# Editing a nanobody against a bacterial DUF6429 protein

The target is a DUF6429 domain-containing protein from bacteria.

Target sequence: MSEPEIDTDRIDEAVLALMFLTLHREYDEDWSPWRAWKSFDWDALGRLHGQDLIHDPVNKAKSVVLTAEGRQRCEDAFYRLFGKGEG

Starting nanobody, numbered sequentially along the chain: EVQLVESGGGLVQPGRSLTLSCAASGFTFSTAFTGWYRQAPGKQRELVAAIFLLGTDYADSVKGRFTISRDNAKNSIYLQMNSLRPEDTALYYCAARLLGRLEFYWGQGTQVTVSS

Computed backbone of the complex, before any changes:
């Protein structure tokens, strides 16, 4: 009978969107994956990983690697949530 | 209109120090990813140090030897390079990514050569 009062899909979208702010590559090359800082709620990171949008966030690095789909959805979510003129 | 101008490169002996500077115009420092990349002959351009809104990060090969810093009043970033080694020889680029854009802007690069 427990109903979630919080829409975690929207939380996860917001986390992914904010990753756009720190998006970068270790090498300036197409084969180098995109990374973003991972200072977010661990449960949200786990859900994003389970959706194959980021690689495993549990390690000592300050950043997480985004999958190809994750990188694209990161950008899309950023503009949808924070872009001026988003209709 | 976004411009990044690096300076401070040169020829130095191993074990010595250099400070690189990057002056920015056409954007507000606090609204961008900024950092230093380097490219050695025959290698890919690699991230050396970065400043983000919430902190800094370094490539493993320079951690403990290099320090990136920011001076908002001068709209500039710096790279303090200590204990320089021959493998640090490279063209060092200042880079920025503006808020709301995926496109990176690059300076012209400044050469650092570490040799006896």
């Amino acid at each position: 009978m427990s109903e979630p009062e919080i829409d975690t899909d929207r939380i996860d979208e917001a986390v992914l969107a904010l990753m756009f702010l720190t998006l970068h590559r270790e090498y300036d090359e197409d084969w180098s994956p995109w990374r973003a800082w991972k200072s977010f709620d661990w449960d949200a990171l786990g859900r994003l990983h389970g959706q194959d949008l980021i690689h495993d966030p549990v390690n000592k690095a300050k950043s997480v690697v985004l999958t190809a789909e994750g990188r694209q959805r990161c950008e899309d979510a950023f503009y949808r949530l924070f872009g001026k003129g988003e209709g | 209109e976004v411009q990044l101008v690096e300076s401070g490169g040169g020829l130095v002996q191993p074990g010595r120090s250099l400070t690189l500077s990057c002056a920015a115009s056409g954007f507000t420092f606090s609204t961008a990813f900024t950092g230093w990349y380097r490219q050695a002959p025959g290698k890919q351009r690699e991230l050396v140090a970065a400043i983000f809104l919430l902190g800094t990060d370094y490539a493993d090969s320079v951690k403990g030897r290099f320090t990136i810093s920011r001076d908002n009043a001068k709209n500039s970033i710096y790279l303090q390079m200590n204990s320089l080694r021959p493998e640090d020889t490279a063209l060092y680029y200042c880079a920025a990514r503006l808020l709301g854009r995926l496109e990176f802007y690059w300076g012209q690069g400044t050469q650092v050569t570490v040799s006896s």

All the structures and binding outcomes here come from computation, and none has been measured.

## Binder Arg97 and the surrounding loops

Bearing the R97K edit, the binder is predicted to bind the target far less strongly than the starting sequence, which remains the working design. Binder Arg97, in CDR3, hydrogen-bonds to the backbone of target Phe20 and Leu23. The lysine variant cannot be placed reliably on the target, so its contacts are unknown. Lysine keeps the positive charge, which suggests that the site also needs arginine's broad, flat guanidinium group, able to donate hydrogen bonds in several directions.

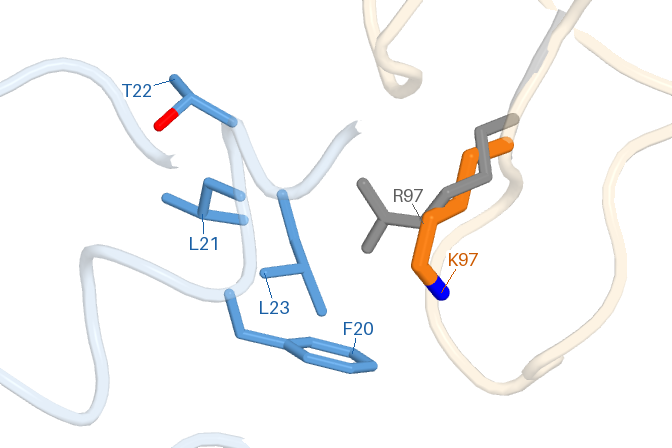
R97K beside target Phe20 and Leu23, with the old side chain in gray, the new one in orange and target residues in blue. In every panel, a dashed line is a polar contact in that particular model; the discussion ignores those that don't recur across predictions.

In the presence of R97Q, predicted binding is greatly diminished, and the edit is dropped. Again the bound arrangement is uncertain. Glutamine can donate hydrogen bonds, but it is shorter and neutral, and may be unable to span the target backbone as arginine does.

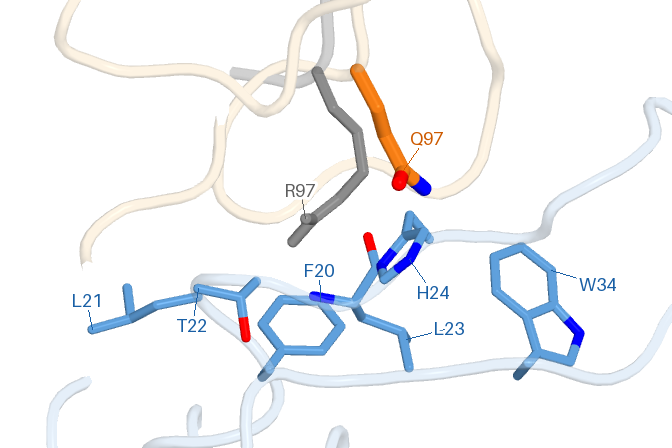
R97Q with target Phe20, Leu23, His24 and Trp34.

For the variant with T56F and R101K, the verdict is a weaker predicted binder, so neither edit stays. In the working design, the backbone of CDR2 Thr56 hydrogen-bonds to target Lys62, while CDR3 Arg101 only grazes target Phe20 and Tyr79. A bulky ring at position 56 might disturb its loop, but the variant yields no dependable structure, and either edit could be responsible.

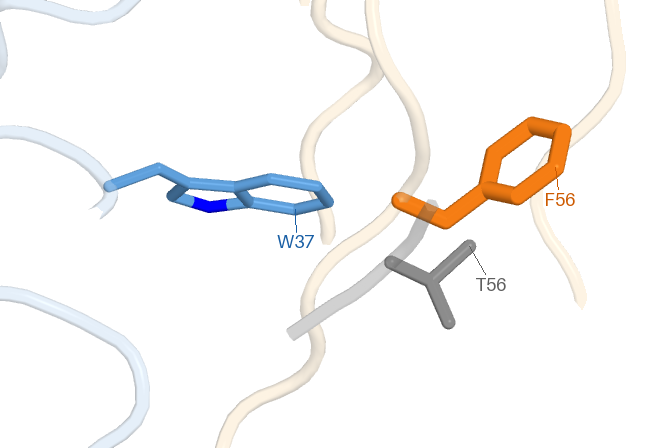
T56F near target Trp37.

Carrying F33Q and R97F, the binder is expected to bind much less strongly, and both edits are discarded. Phe33, in CDR1, ordinarily rests against target His24. The pair swaps that ring for a polar amide and leaves binder position 97 with a side chain that cannot hydrogen-bond. Both changes could hurt, though the modelled complex is too uncertain to show how.

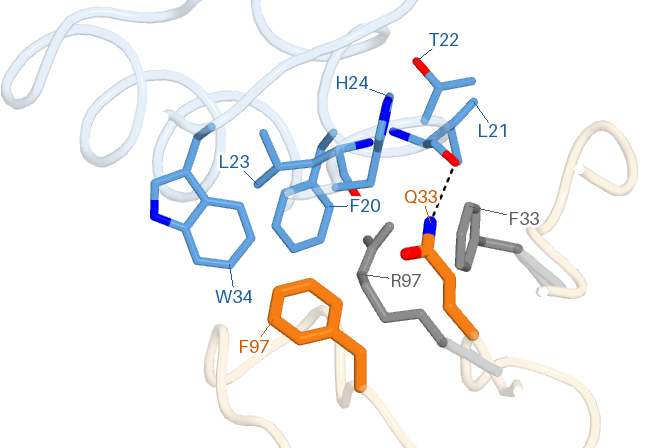
R97F and F33Q with target Phe20, Leu23 and His24.

With D57Q and R97W present, modelled binding falls sharply, leaving the working design unchanged. CDR2 Asp57 lies against target Lys62 before the edits, and no clear binding arrangement emerges after them. Tryptophan is large and rigid, a poor mimic of arginine. Losing binder Arg97 would fit the earlier results, although D57Q is not tested alone.

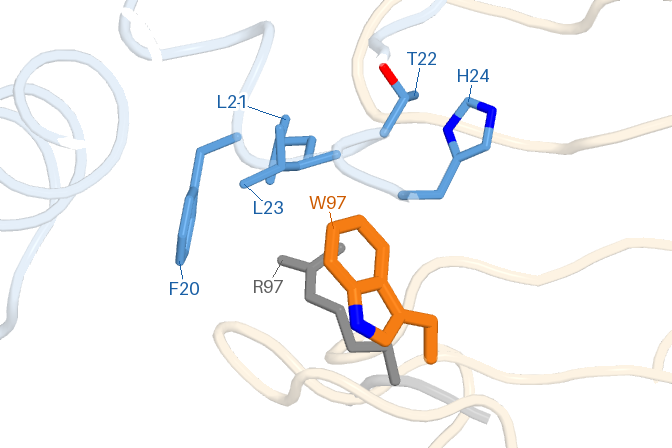
R97W beside the target stretch from Phe20 to His24.

## CDR2 opposite target Trp37 and Lys62

Bearing F52V and D57L, the binder is predicted to bind with about the same strength, and the pair is not adopted. Binder Phe52 touches target Thr22, His24 and Trp37. The smaller valine keeps Thr22 and Trp37 but loses His24, while binder Leu57 still lies against target Lys62. Elsewhere, binder Phe33 gains contact with target Thr22, and binder Thr56 loses its backbone hydrogen bond. These gains and losses may roughly cancel.

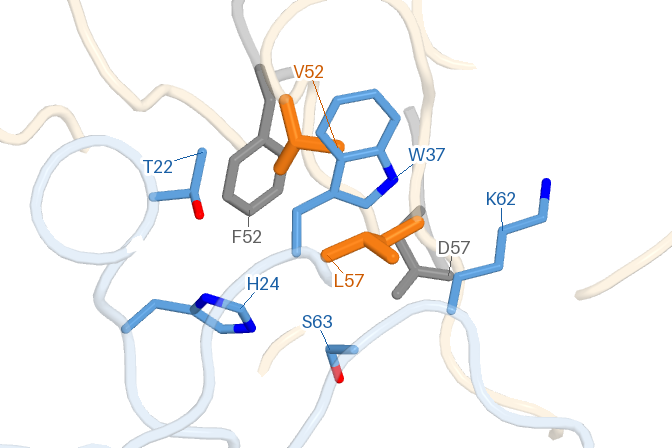
F52V and D57L with target Thr22, His24, Trp37 and Lys62.

In the presence of T56N and D57E, computed binding appears essentially unaffected, so the working design stands. Binder Asn56 preserves the hydrogen bond to target Lys62, which comes from the binder's backbone and so need not depend on threonine. Binder Glu57 trades packing against Lys62 for hydrogen bonds to target His24 and Ser63. New hydrogen bonds may bring little net benefit when the same groups must give up bonds to water.

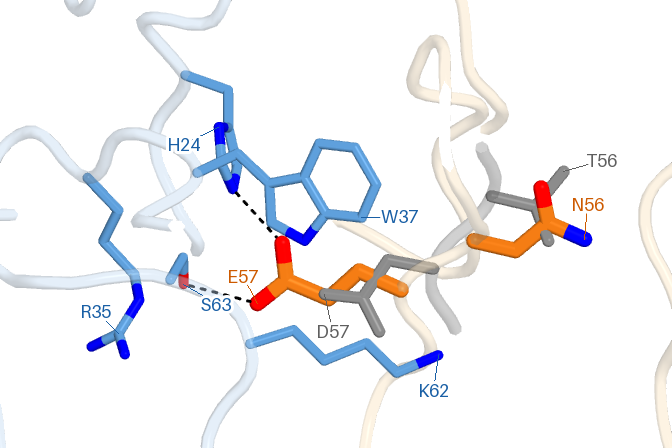
D57E and T56N with target His24, Lys62 and Ser63.

The variant combining G55I and D57Y comes out as a roughly equivalent predicted binder and is also set aside. Binder Gly55 hardly reaches target Trp37, whereas Ile55 and Tyr57 both settle against it, with position 57 leaving target Lys62. Binder Phe33 adds contacts with target Thr22 and Trp37, and binder Phe52 with target Leu21, but binder Phe104 loses target Trp34. Extra packing around Trp37 does not guarantee a better prediction.

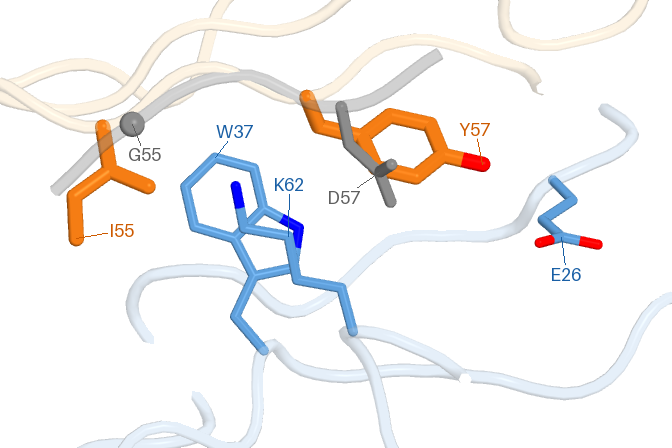
D57Y and G55I with target Glu26, Trp37 and Lys62.

## The aromatic residues around target His24

With the F33S edit, the binder is expected to bind less strongly, so Phe33 stays. The serine variant has no trustworthy placement on the target. A plausible explanation is that a small polar side chain cannot replace the broad surface that phenylalanine offers target His24.

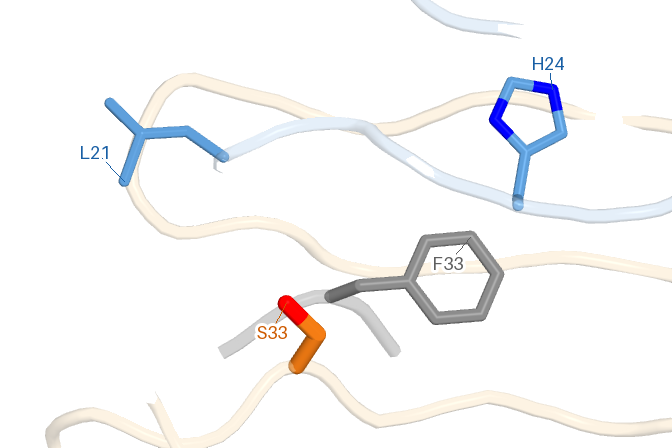
F33S near target Leu21 and His24.

When F52Y and L102Y are present, predicted binding is greatly reduced, and both edits are rejected. In the working design, Phe52 sits among target Thr22, His24 and Trp37, and CDR3 Leu102 meets target Phe20 and Trp34. Each edit brings a hydroxyl into a packed site, where it might lack room or a hydrogen-bond partner. That remains a guess, because the variant's contacts cannot be assigned with confidence.

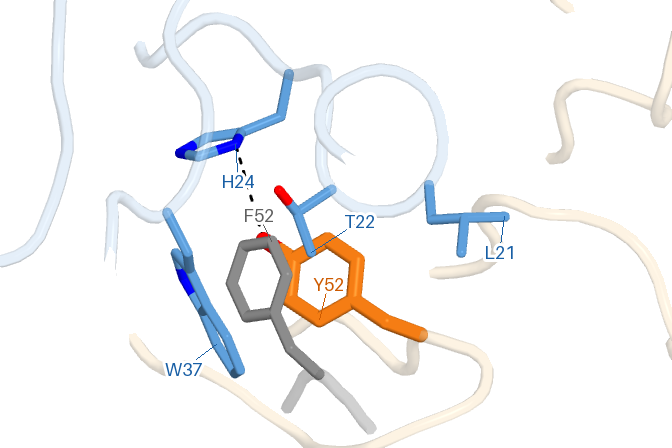
F52Y with target Leu21, Thr22, His24 and Trp37.

For the F104E variant, the verdict is an improved predicted binder, and it becomes the working design. The local contacts do not explain this: CDR3 Phe104 lay against target His24 and Trp34, whereas Glu104 sits near the like charge of target Asp28. Elsewhere, binder Phe33 gains target Thr22 and Trp37, framework Gln44 gains target Trp31, and binder Thr56 loses its hydrogen bond. The benefit may come from a shift in how the whole nanobody sits.

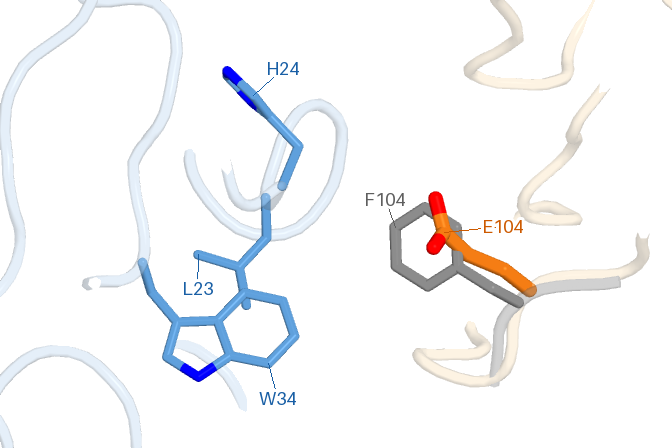
F104E with target Leu23, His24 and Trp34.

## The CDR2 and CDR3 contact patches

Bearing R97K on top of Glu104, the binder is predicted to bind far less strongly, and arginine is retained. As before, the lysine variant gives no convincing complex. The hydrogen bonds from binder Arg97 to the backbone of target Phe20 and Leu23 seem to matter in both backgrounds.

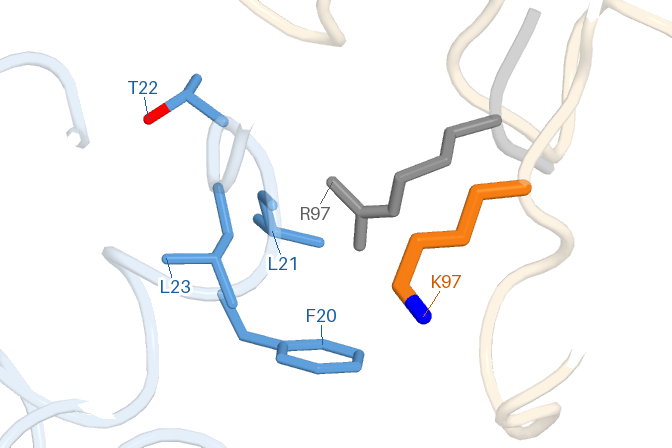
R97K with target Phe20, Leu21, Thr22 and Leu23.

In the presence of G55N, modelled binding appears about the same, and the edit is not carried forward. Binder Asn55 leans on target Trp37, which glycine only brushed, and the backbone of binder Thr56 regains its hydrogen bond to target Lys62. As in the variant containing Ile55, reaching Trp37 from this position brings no clear advantage.

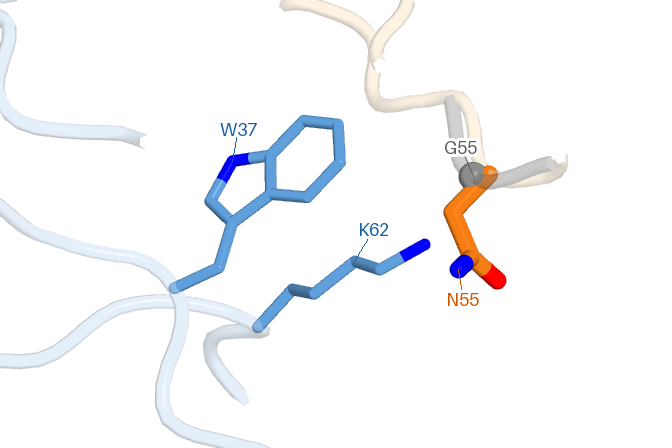
G55N beside target Trp37 and Lys62.

The variant with G55E and L102F is judged a stronger predicted binder, and both edits join Glu104 in the working design. Binder Glu55 lies against target Trp37 and Lys62 and forms a salt bridge with the lysine, something neutral isoleucine and asparagine cannot do. Binder Leu102 by now touches target Phe20 and Arg71, and phenylalanine keeps both while adding target Trp34. Charge pairing and a better fit among aromatic rings are both plausible contributors, but neither edit is tested alone.

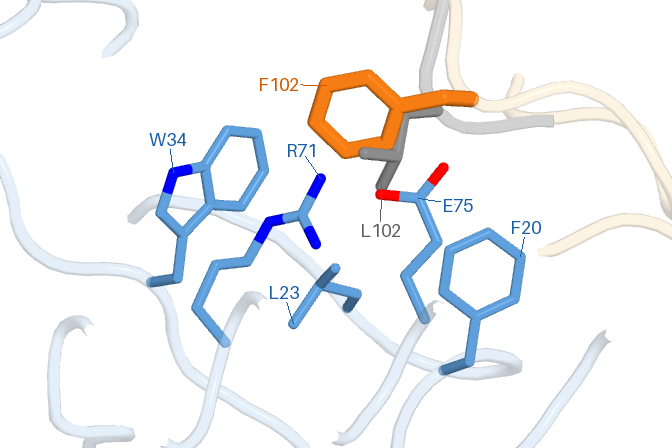
L102F with target Phe20, Leu23, Trp34 and Arg71.

Carrying E55W and G100Y, the binder is computed to bind much less strongly, so the pair is dropped. Binder Trp55 still meets target Trp37 but gives up the packing and salt bridge with target Lys62. In CDR3, the backbone of Gly100 hydrogen-bonded to target Tyr79, which Tyr100 only skims. Glycine allows backbone shapes that other residues resist, and this loop may need one. A new hydrogen bond from binder Arg97 to the backbone of target Leu21 evidently does not compensate.

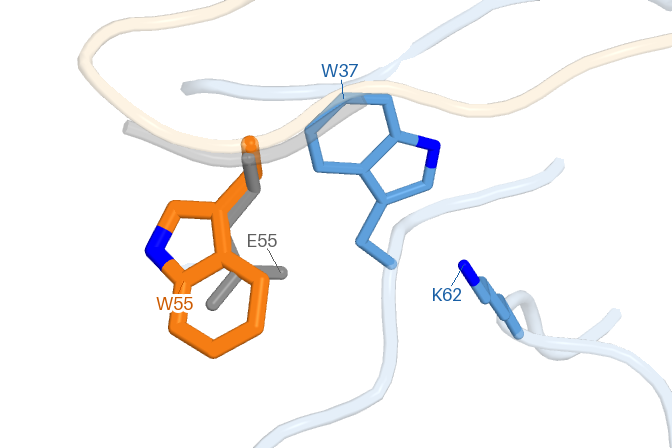
E55W beside target Trp37 and Lys62.

## CDR1 and the far side of CDR3

With F33L and F102R present, predicted binding is sharply diminished, and the working design keeps both rings. Binder Leu33 holds on to target Thr22 but loses His24 and Trp37. Binder Arg102 leaves target Phe20, Trp34 and Arg71 to pack against target Glu75 and form a salt bridge with it. The new charge pair seems a poor exchange for the lost aromatic packing, though the cost cannot be divided between the edits.

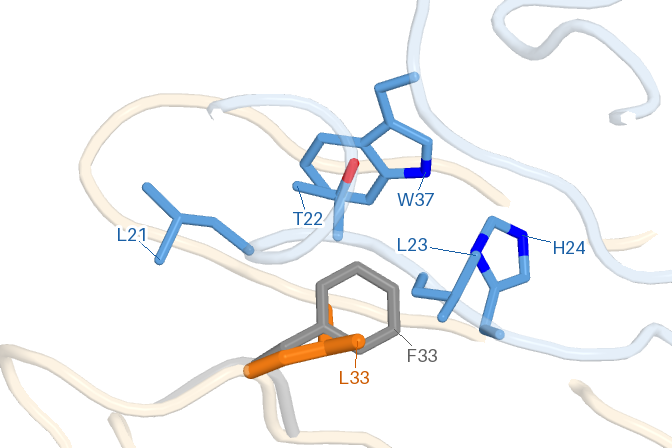
F33L with target Thr22, His24 and Trp37.

For the variant with T34S and E104F, the verdict is better predicted binding, and both edits enter the working design. Binder position 34, in CDR1, makes no lasting target contact as either threonine or serine. Restoring binder Phe104 removes the negative charge near target Asp28 and recovers packing against target His24. That looks favorable, yet the opposite edit also improved the earlier prediction. The preference at 104 may have changed with the arrival of Glu55 and Phe102, or Ser34 may help indirectly.

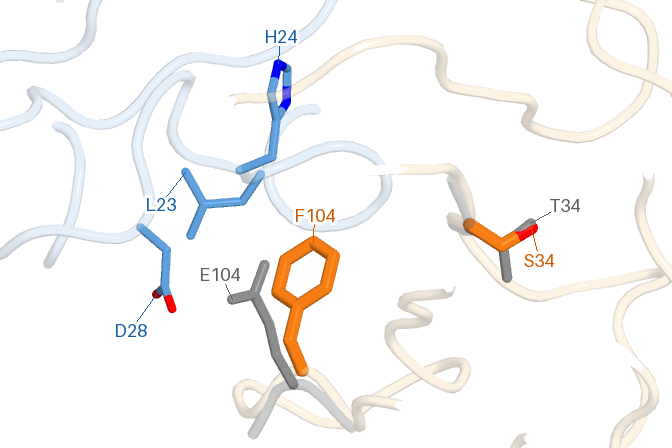
E104F and T34S with target Leu23, His24 and Asp28.

## The whole interface

The best design overall differs from the start by T34S, G55E and L102F. It is predicted to bind far better than the starting nanobody, and its interface is modelled with moderate confidence.

Final sequence: EVQLVESGGGLVQPGRSLTLSCAASGFTFSTAFSGWYRQAPGKQRELVAAIFLLETDYADSVKGRFTISRDNAKNSIYLQMNSLRPEDTALYYCAARLLGRFEFYWGQGTQVTVSS

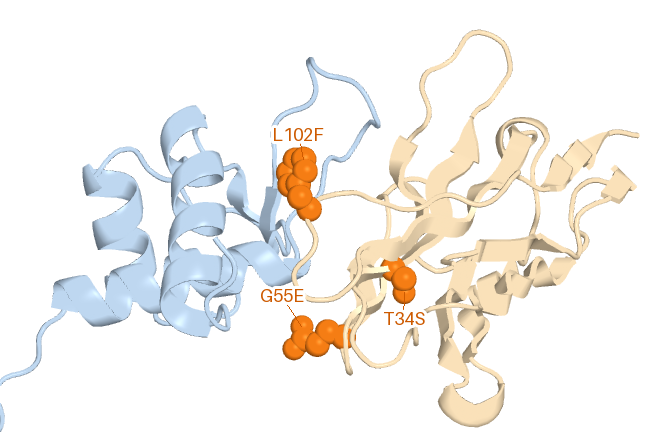
The final complex, with the target in pale blue, the binder in pale orange and the side chains changed by T34S, G55E and L102F as orange spheres.

The predictions most consistently favor arginine at binder position 97, hydrogen-bonded to the backbone of target Phe20 and Leu23. Every variant replacing it fares far worse, even with lysine. They also favor phenylalanine at 33, against target Thr22, His24 and Trp37. Phenylalanine at 102, beside target Phe20 and Trp34, is favored together with glutamate at 55, paired with target Lys62.

The binder's framework contributes contacts too. Tyr37 hydrogen-bonds to the backbone of target Arg25, Arg45 and Leu47 pair backbone to backbone with target Asp28 and Glu26, and Arg45 adds a salt bridge to Asp28. No variant tests these positions.

Binder position 57 appears tolerant, taking leucine, glutamate or tyrosine in paired edits with little change, and the choice at 104 may depend on its neighbors. On the less direct evidence of combined edits, the predictions favor keeping a nonpolar side chain at 52 and glycine at 100, and avoiding tryptophan at 55 and tyrosine or arginine at 102. They also argue against giving up the ring at 33, or trading aromatic packing for a new salt bridge.